# A nanobody against a RelE/StbE toxin

The target was a RelE/StbE family mRNA interferase toxin from the Parcubacteria group: MKIFQSNKFERSLKKLPRHTIEKAIERIFLFEQNPFDRRLDTHKLHGKLKNLWSFSVIDRIRVLFEFDKSDVILLDIGDHDLYR

The starting nanobody was: QVQLVESGGGLVQAGGSLRLSCAVSGRISSNTKMGWFRQAPGKEREFVAGIIWSLGITYVADSAKGRFTISRDNAKNSVYLQMDSLKPEDTALYYCAAQVASRYSIYNFGGPYEYWGQGTQVTVSS

Predicted complex (target, then binder):
Amino acid sequence: MKIFQSNKFERSLKKLPRHTIEKAIERIFLFEQNPFDRRLDTHKLHGKLKNLWSFSVIDRIRVLFEFDKSDVILLDIGDHDLYR
Amino acid sequence: QVQLVESGGGLVQAGGSLRLSCAVSGRISSNTKMGWFRQAPGKEREFVAGIIWSLGITYVADSAKGRFTISRDNAKNSVYLQMDSLKPEDTALYYCAAQVASRYSIYNFGGPYEYWGQGTQVTVSS
């Protein structure tokens, strides 16, 4: 599984506190091993974000992503603002 | 154009320590991830530890957490793996690897990695 990222993901990641960035990297490692590891609480989204997915980082912080066949594109990271 | 040369492997008693070095020829950009991997005979290559060069953020696999530390030296263009409390299970060929940013993410330490060293042997006797 190849993992790609958008420019938006990069910008959003770098705005987070260092502790949160460290946790995000840990969770991306888990995700790479198994996208549906129970610790990630991976969900498919509904409504205007249908066909997009998210997984948990810490607290209310999640990664927004999509599948591209067997590969993954990381789209954004954050809290409620992911849905804007 | 980027070459990686590992050194510092050898034979050590269980409970001992060893420091591996990875010398990088060429320029390390701010958008580079580096990793240490190991492969024991008959086993799959596995991730040990990684570092995001620009951020200095590290991650150590659960099997080595609390025992191994990854670090960098910008002046020497090098990455190190300090291995403490070594166990016979740590016996393996250890590889240094690097990925320079492209359309692939550098925030996933499992891969891909574009550049690999030839490895350095670590043997831990009981």

The site combined the target's opening strand, around Ile3 to Gln5, with a helical surface running from Phe9 to Glu32. The nanobody's CDR3 reached both, while CDR2 and framework Phe47 lay against the helical part. We number residues sequentially along each chain, without an antibody scheme.

Every structure and binding outcome we discuss was computed, and none was measured. Each step mutated the baseline, meaning the best design up to that point.

## CDR3 and its neighbours on the helical surface

We began with p.Gly111Val in CDR3, and the model expected essentially unaltered binding. The glycine backbone had hydrogen-bonded to target Glu32, which valine only grazed. Nanobody Asn108 also lost its bond to Glu32 and traded packing on target Ile3 for Ile28. The loop apparently adjusted without net benefit, and the baseline stood.

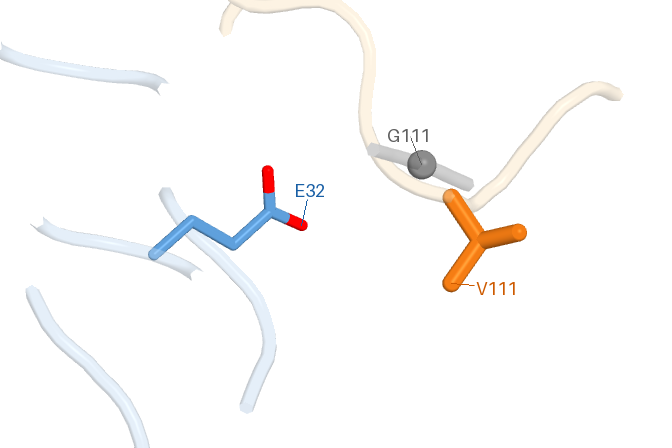
The p.Gly111Val mutation near target Glu32, with the old side chain gray, the new one orange and target residues blue. These views use one predicted model apiece and draw its polar contacts as dashes; the description keeps to bonds found in a majority of the models.

Next, the p.Asn108Lys + p.Gly110Asn variant was predicted to bind less strongly than the baseline. Both original CDR3 residues had hydrogen-bonded to target Glu32, and Asn108 had also packed on target Ile3. Lysine might seem a natural partner for glutamate, but the variant could not be placed reliably, and we could not separate the two mutations.

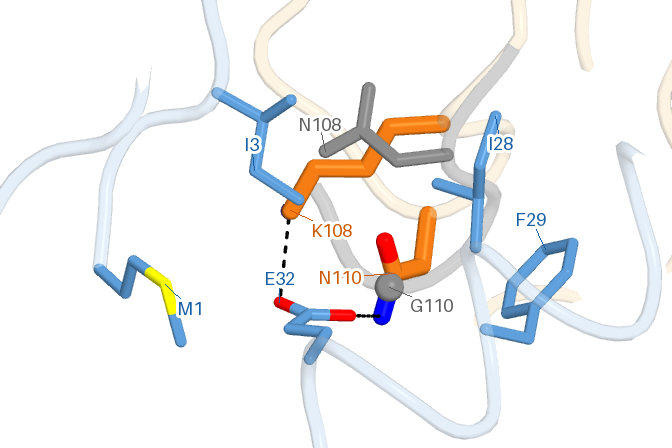
The p.Asn108Lys + p.Gly110Asn mutations with target Ile3, Ile28, Phe29 and Glu32.

With p.Tyr107Arg in place, predicted binding fell sharply. This CDR3 tyrosine had rested against target Gln5, Phe9, Leu13 and Ile25 while hydrogen-bonding to Glu10. No dependable pose emerged for arginine. A flexible, charged chain was probably a poor substitute for a ring on that partly hydrophobic patch.

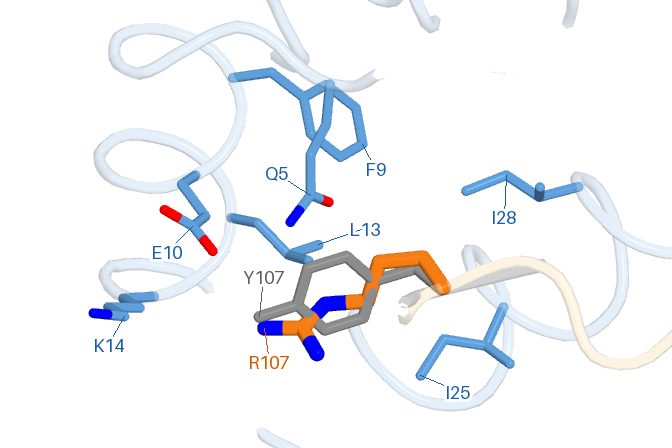
The p.Tyr107Arg mutation with target Gln5, Phe9, Glu10, Leu13 and Ile25.

What happened with p.Asn31Gln + p.Gly110Asp was that computed binding went down. Asn31, in CDR1, had only brushed target Lys14, whereas the Gly110 backbone had bonded to target Glu32. An aspartate beside that glutamate could be repelled, although an uncertain pose and a second mutation left this a conjecture.

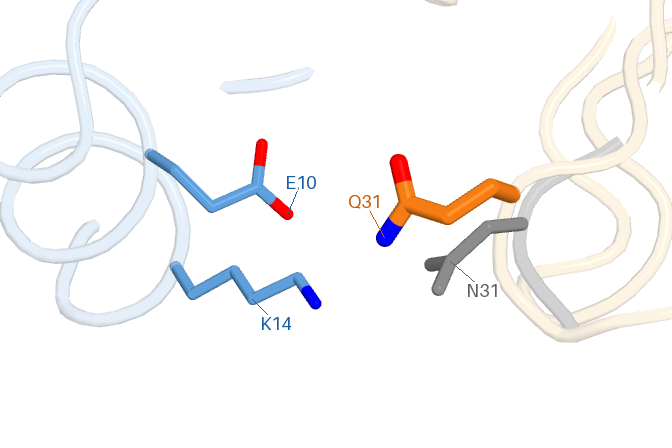
The p.Asn31Gln mutation near target Glu10 and Lys14, with the variant laid onto the earlier pose.

The pair p.Tyr59Val + p.Phe109Asn was predicted to be detrimental. Tyr59 in CDR2 had covered target Glu26 and Phe29, and Phe109 in CDR3 had covered target Ile25 and Phe29. The variant had no clear placement. Removing both rings plausibly left too little hydrophobic surface facing this helix.

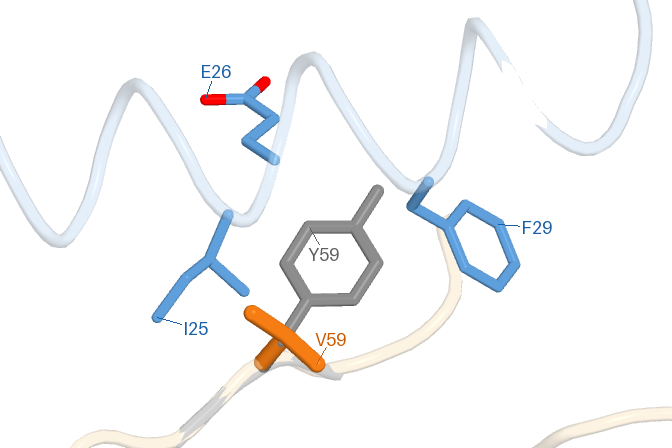
The p.Tyr59Val mutation with target Ile25, Glu26 and Phe29, with the variant laid onto the earlier pose.

Given p.Asn108Ser, the model expected greatly improved binding. Serine preserved both the packing on target Ile3 and the hydrogen bond to Glu32. Elsewhere, nanobody Tyr59 reached target Ile25 and nanobody Pro112 reached target Lys2, while nanobody Ile57 left target Glu22. The smaller side chain may have let the loop settle more comfortably. This became the baseline.

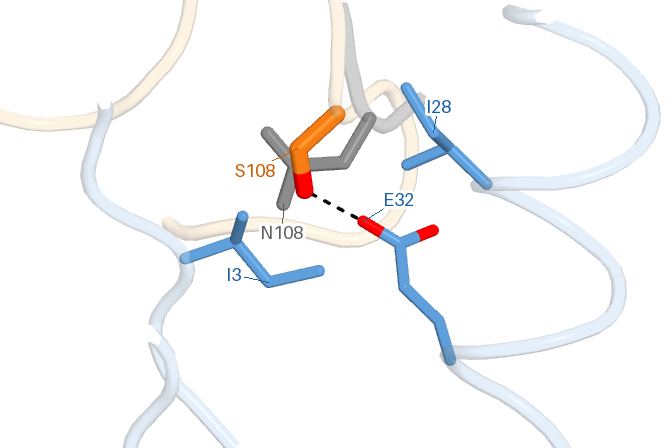
The p.Asn108Ser mutation with target Ile3, Ile28 and Glu32.

## CDR2 and the target's opening strand

The p.Tyr59Arg + p.Tyr104Val variant seemed, in the model, to bind far less strongly than the baseline. Arg59 scarcely met the target helix where tyrosine had packed on Ile25, Glu26 and Phe29. In CDR3, Val104 held on to target Phe4 but lost Lys2. Other contacts shifted in both directions, but thinner packing at either mutated position could explain the loss.

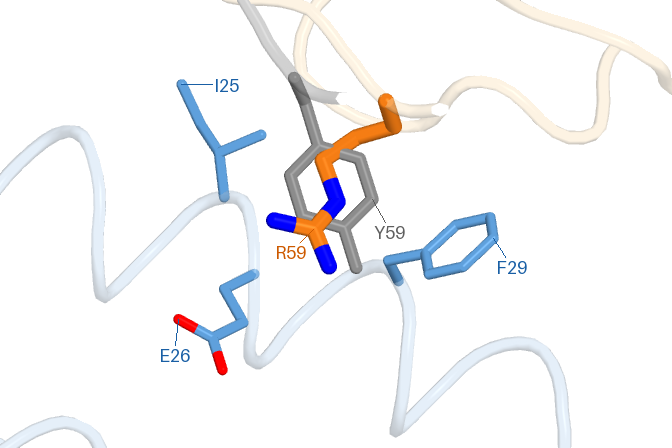
The p.Tyr59Arg mutation with target Ile25, Glu26 and Phe29.

With p.Ile57Leu in CDR2, predicted binding stayed level. Leucine kept the contacts with target Ile21 and Ile25 and added Arg18, while nanobody Pro112 slipped off target Lys2. Either aliphatic shape apparently suited this patch, and isoleucine remained.

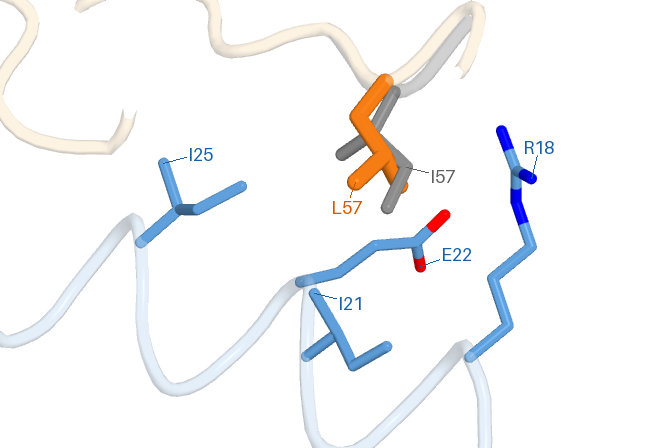
The p.Ile57Leu mutation with target Arg18, Ile21, Glu22 and Ile25.

When we came to p.Ser105Ala, computed binding went down steeply. Alanine preserved CDR3's backbone pairing with target Ile3 and even added packing on Phe4, but it could not hydrogen-bond to Gln5 as serine had. Nanobody Tyr107 also lost its hold on target Glu10. That small hydroxyl therefore seemed to help position the neighbouring loop.

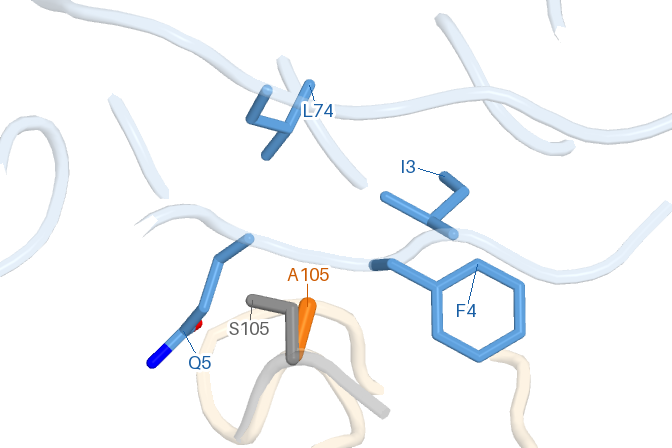
The p.Ser105Ala mutation with target Ile3, Phe4, Gln5 and Leu74.

For binding, p.Thr32Tyr + p.Ser108Ala was predicted to be beneficial. Nanobody position 32, in CDR1, made no lasting target contact before or after. Ala108 still packed on target Ile3 but gave up the hydrogen bond to Glu32. Meanwhile, the backbones of nanobody Phe109 and Arg103 gained bonds to target Glu32 and Gln5, respectively, which may have compensated. Neither mutation could take sole credit, and both entered the baseline.

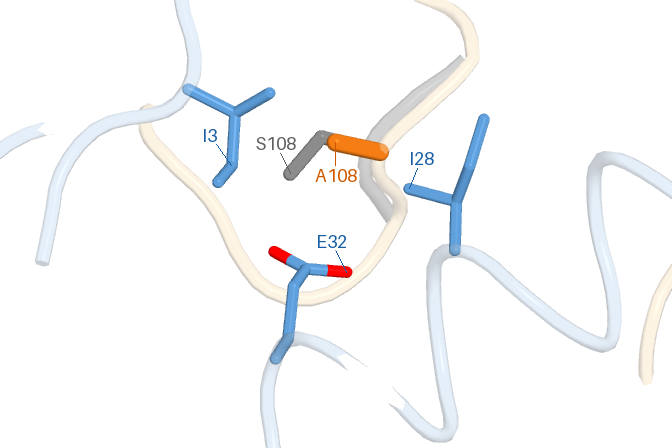
The p.Ser108Ala mutation with target Ile3, Ile28 and Glu32.

## The Phe29 patch and positions outside the contact surface

Given p.Tyr59Trp, the model expected diminished binding. Tryptophan packed on target Glu26 and Phe29 just as tyrosine had, so the contacts offered no explanation. The larger ring may simply have fitted less well.

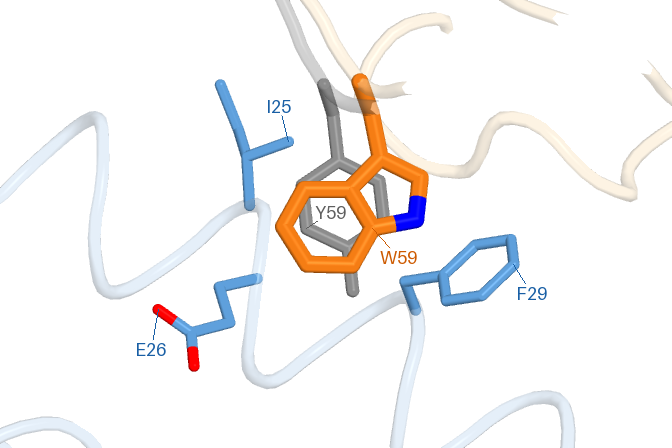
The p.Tyr59Trp mutation with target Ile25, Glu26 and Phe29.

The p.Gln99Val variant was predicted to bind less strongly than the baseline. Neither residue at this CDR3 position steadily touched the target, and packing elsewhere actually grew, at target Ile25 and Lys2. The contacts did not account for the result, though an effect on loop shape was possible.

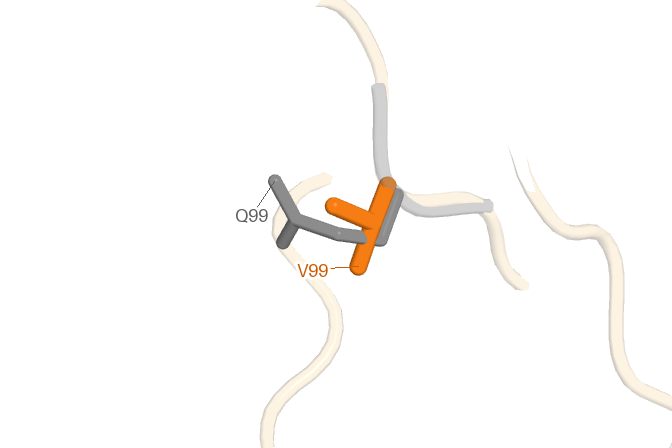
The p.Gln99Val mutation, with no target residue near enough to draw.

With p.Met34Phe in place, computed binding held steady. This CDR1 position stayed clear of the target with either hydrophobic residue, and the interface was unchanged. Methionine remained.

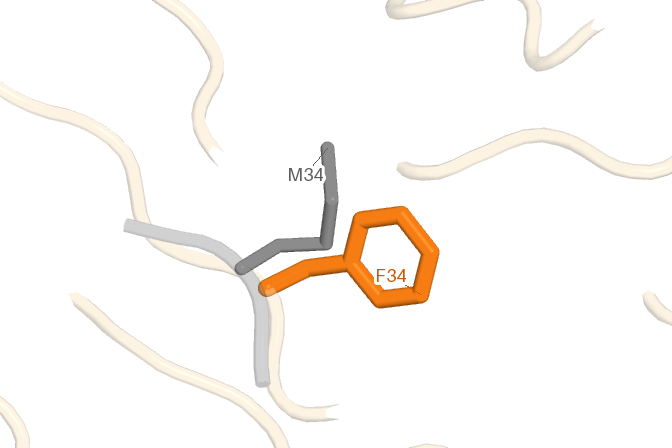
The p.Met34Phe mutation, with no target residue close by.

What happened with p.Tyr59Leu + p.Val100Asp was that predicted binding went up. Leucine kept the packing on target Glu26 and Phe29, so that contact did not require a ring. Position 100 in CDR3 had no stable target contact either way. Nanobody Pro112 regained target Lys2, while nanobody Arg103 let go of target Phe4 and Gln5. These changes did not clearly explain the gain, and both mutations were carried forward.

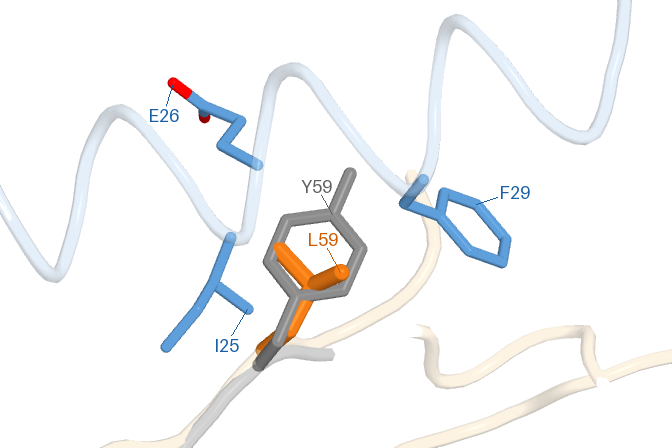
The p.Tyr59Leu mutation with target Ile25, Glu26 and Phe29.

## CDR3 between strand and helix

The pair p.Ser105Glu + p.Tyr107Asn was predicted to be severely detrimental. It removed both the serine bonded to target Gln5 and the ring lying against target Leu13 and Ile25. The variant's pose was unresolved, and either loss might have sufficed.

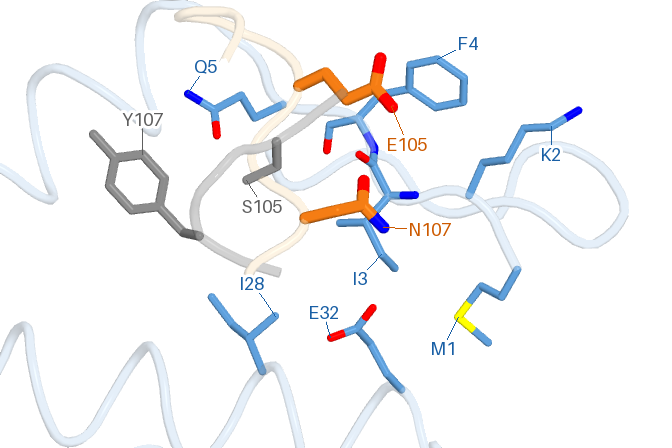
The p.Ser105Glu + p.Tyr107Asn mutations with target Ile3, Phe4, Gln5 and Glu32, with the variant laid onto the earlier pose.

Given p.Ser105Leu + p.Gly111Glu, the model expected greatly diminished binding. Leucine packed on target Ile3, Gln5 and Leu74 but lost serine's hydrogen bonds to the strand. Glu111 lost the backbone bond to target Glu32, and nanobody Tyr107 again released target Glu10. Added hydrophobic contact apparently could not replace these polar links.

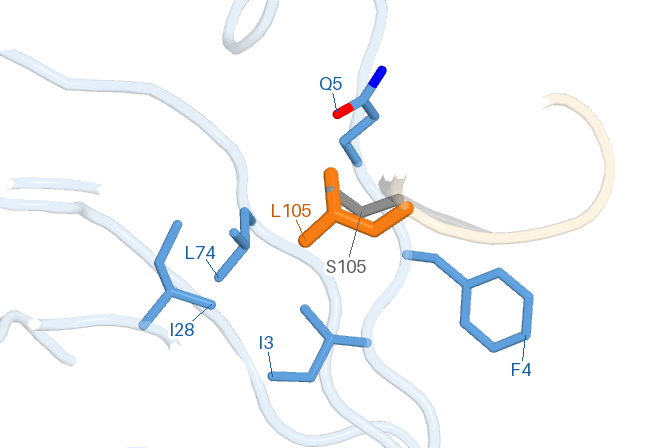
The p.Ser105Leu mutation with target Ile3, Phe4, Gln5 and Leu74.

The p.Ser105Met + p.Pro112Glu variant also seemed, by prediction, to bind far less strongly than the baseline. Methionine kept no steady hold on the target strand, and nanobody Tyr107 lost its bond to target Glu10. Despite their opposite charges, nanobody Glu112 hardly met target Lys2, where proline had packed. The result fitted a need for serine at 105, although both mutations may have contributed.

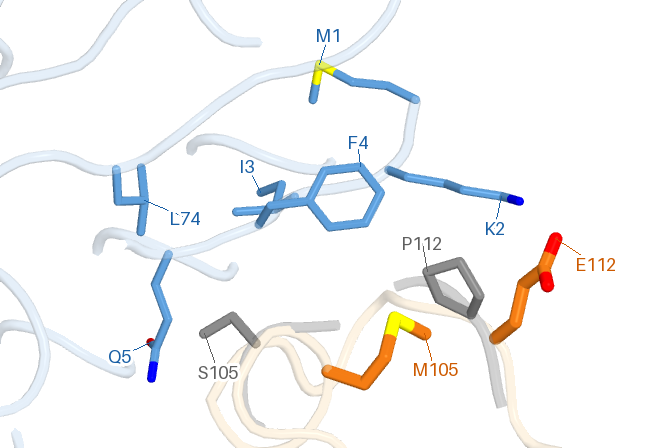
The p.Ser105Met + p.Pro112Glu mutations with target Lys2, Ile3, Phe4 and Gln5.

With p.Leu59Tyr + p.Gly110Ala in place, predicted binding stayed about level. Tyrosine covered target Glu26 and Phe29 as leucine had. Ala110 kept the backbone bond to target Glu32 and added packing there and on Phe29. A methyl group thus seemed to fit at 110, though the two effects could have cancelled. The baseline was retained.

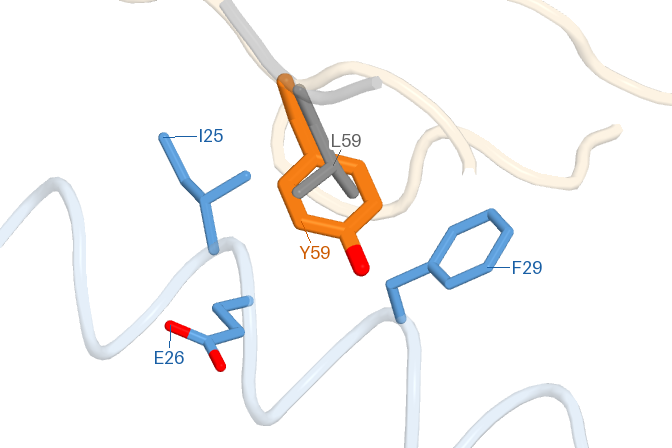
The p.Leu59Tyr mutation with target Ile25, Glu26 and Phe29.

With p.Tyr107Lys, computed binding dropped a long way. Tyrosine had combined a bond to target Glu10 with packing on Gln5, Leu13 and Ile25, and the lysine variant found no trustworthy pose. As with arginine, a positive charge near Glu10 apparently could not make up for the ring.

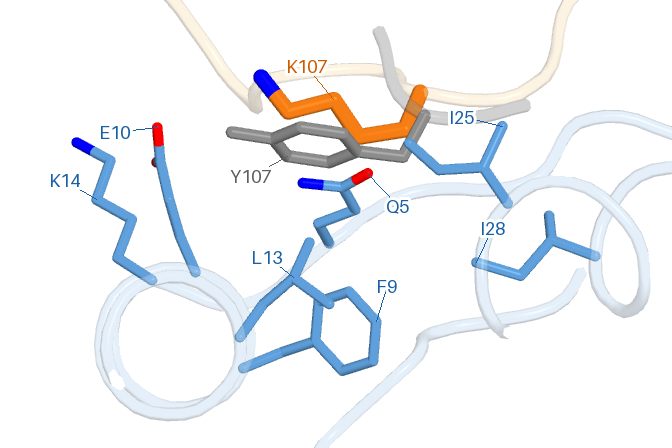
The p.Tyr107Lys mutation with target Gln5, Phe9, Glu10, Leu13 and Ile25.

## What the target asked of a binder

The best design carried p.Thr32Tyr + p.Tyr59Leu + p.Val100Asp + p.Asn108Ala. It had a confidently modelled interface and was predicted to bind far better than the start.

Its sequence was: QVQLVESGGGLVQAGGSLRLSCAVSGRISSNYKMGWFRQAPGKEREFVAGIIWSLGITLVADSAKGRFTISRDNAKNSVYLQMDSLKPEDTALYYCAAQDASRYSIYAFGGPYEYWGQGTQVTVSS

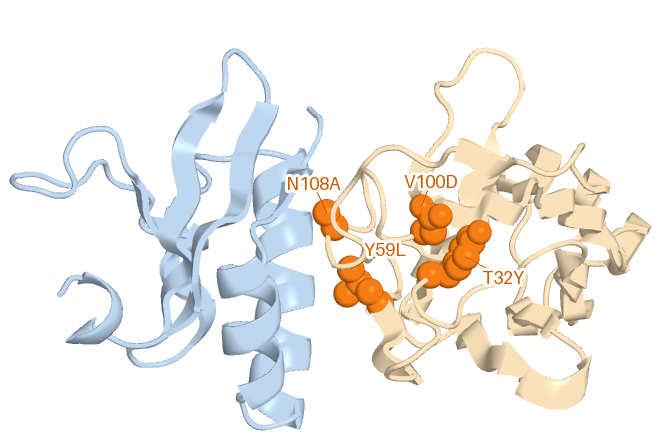
The final complex, with the target pale blue, the nanobody pale orange and side chains that differ from the start as orange spheres.

At the centre of the interface, the predictions favored nanobody Ser105, pairing with the backbone of target Ile3 and hydrogen-bonding to Gln5. They also favored Tyr107, with its ring on target Leu13 and Ile25 and a hydrogen bond to Glu10. Position 108 did best with a small side chain against target Ile3, and the backbone of nanobody residues 109 to 111 held target Glu32.

Around that centre, the predictions favored hydrophobic cover for the helix: isoleucine or leucine at nanobody position 57, leucine or tyrosine at 59, and the retained Phe109 and Phe47. Nanobody Tyr104 and Pro112 covered the target's Lys2 end, and the Leu55 backbone bonded to target Arg18.

They argued against replacing Ser105, putting a positive charge at 107, enlarging 59 to tryptophan or placing valine at 99. Variants with larger polar residues at 110 or acidic ones at 111 or 112 also fared worse, though always alongside another mutation. Overall, the predictions favored close fit and well-placed hydrogen bonds over added bulk or charge pairing.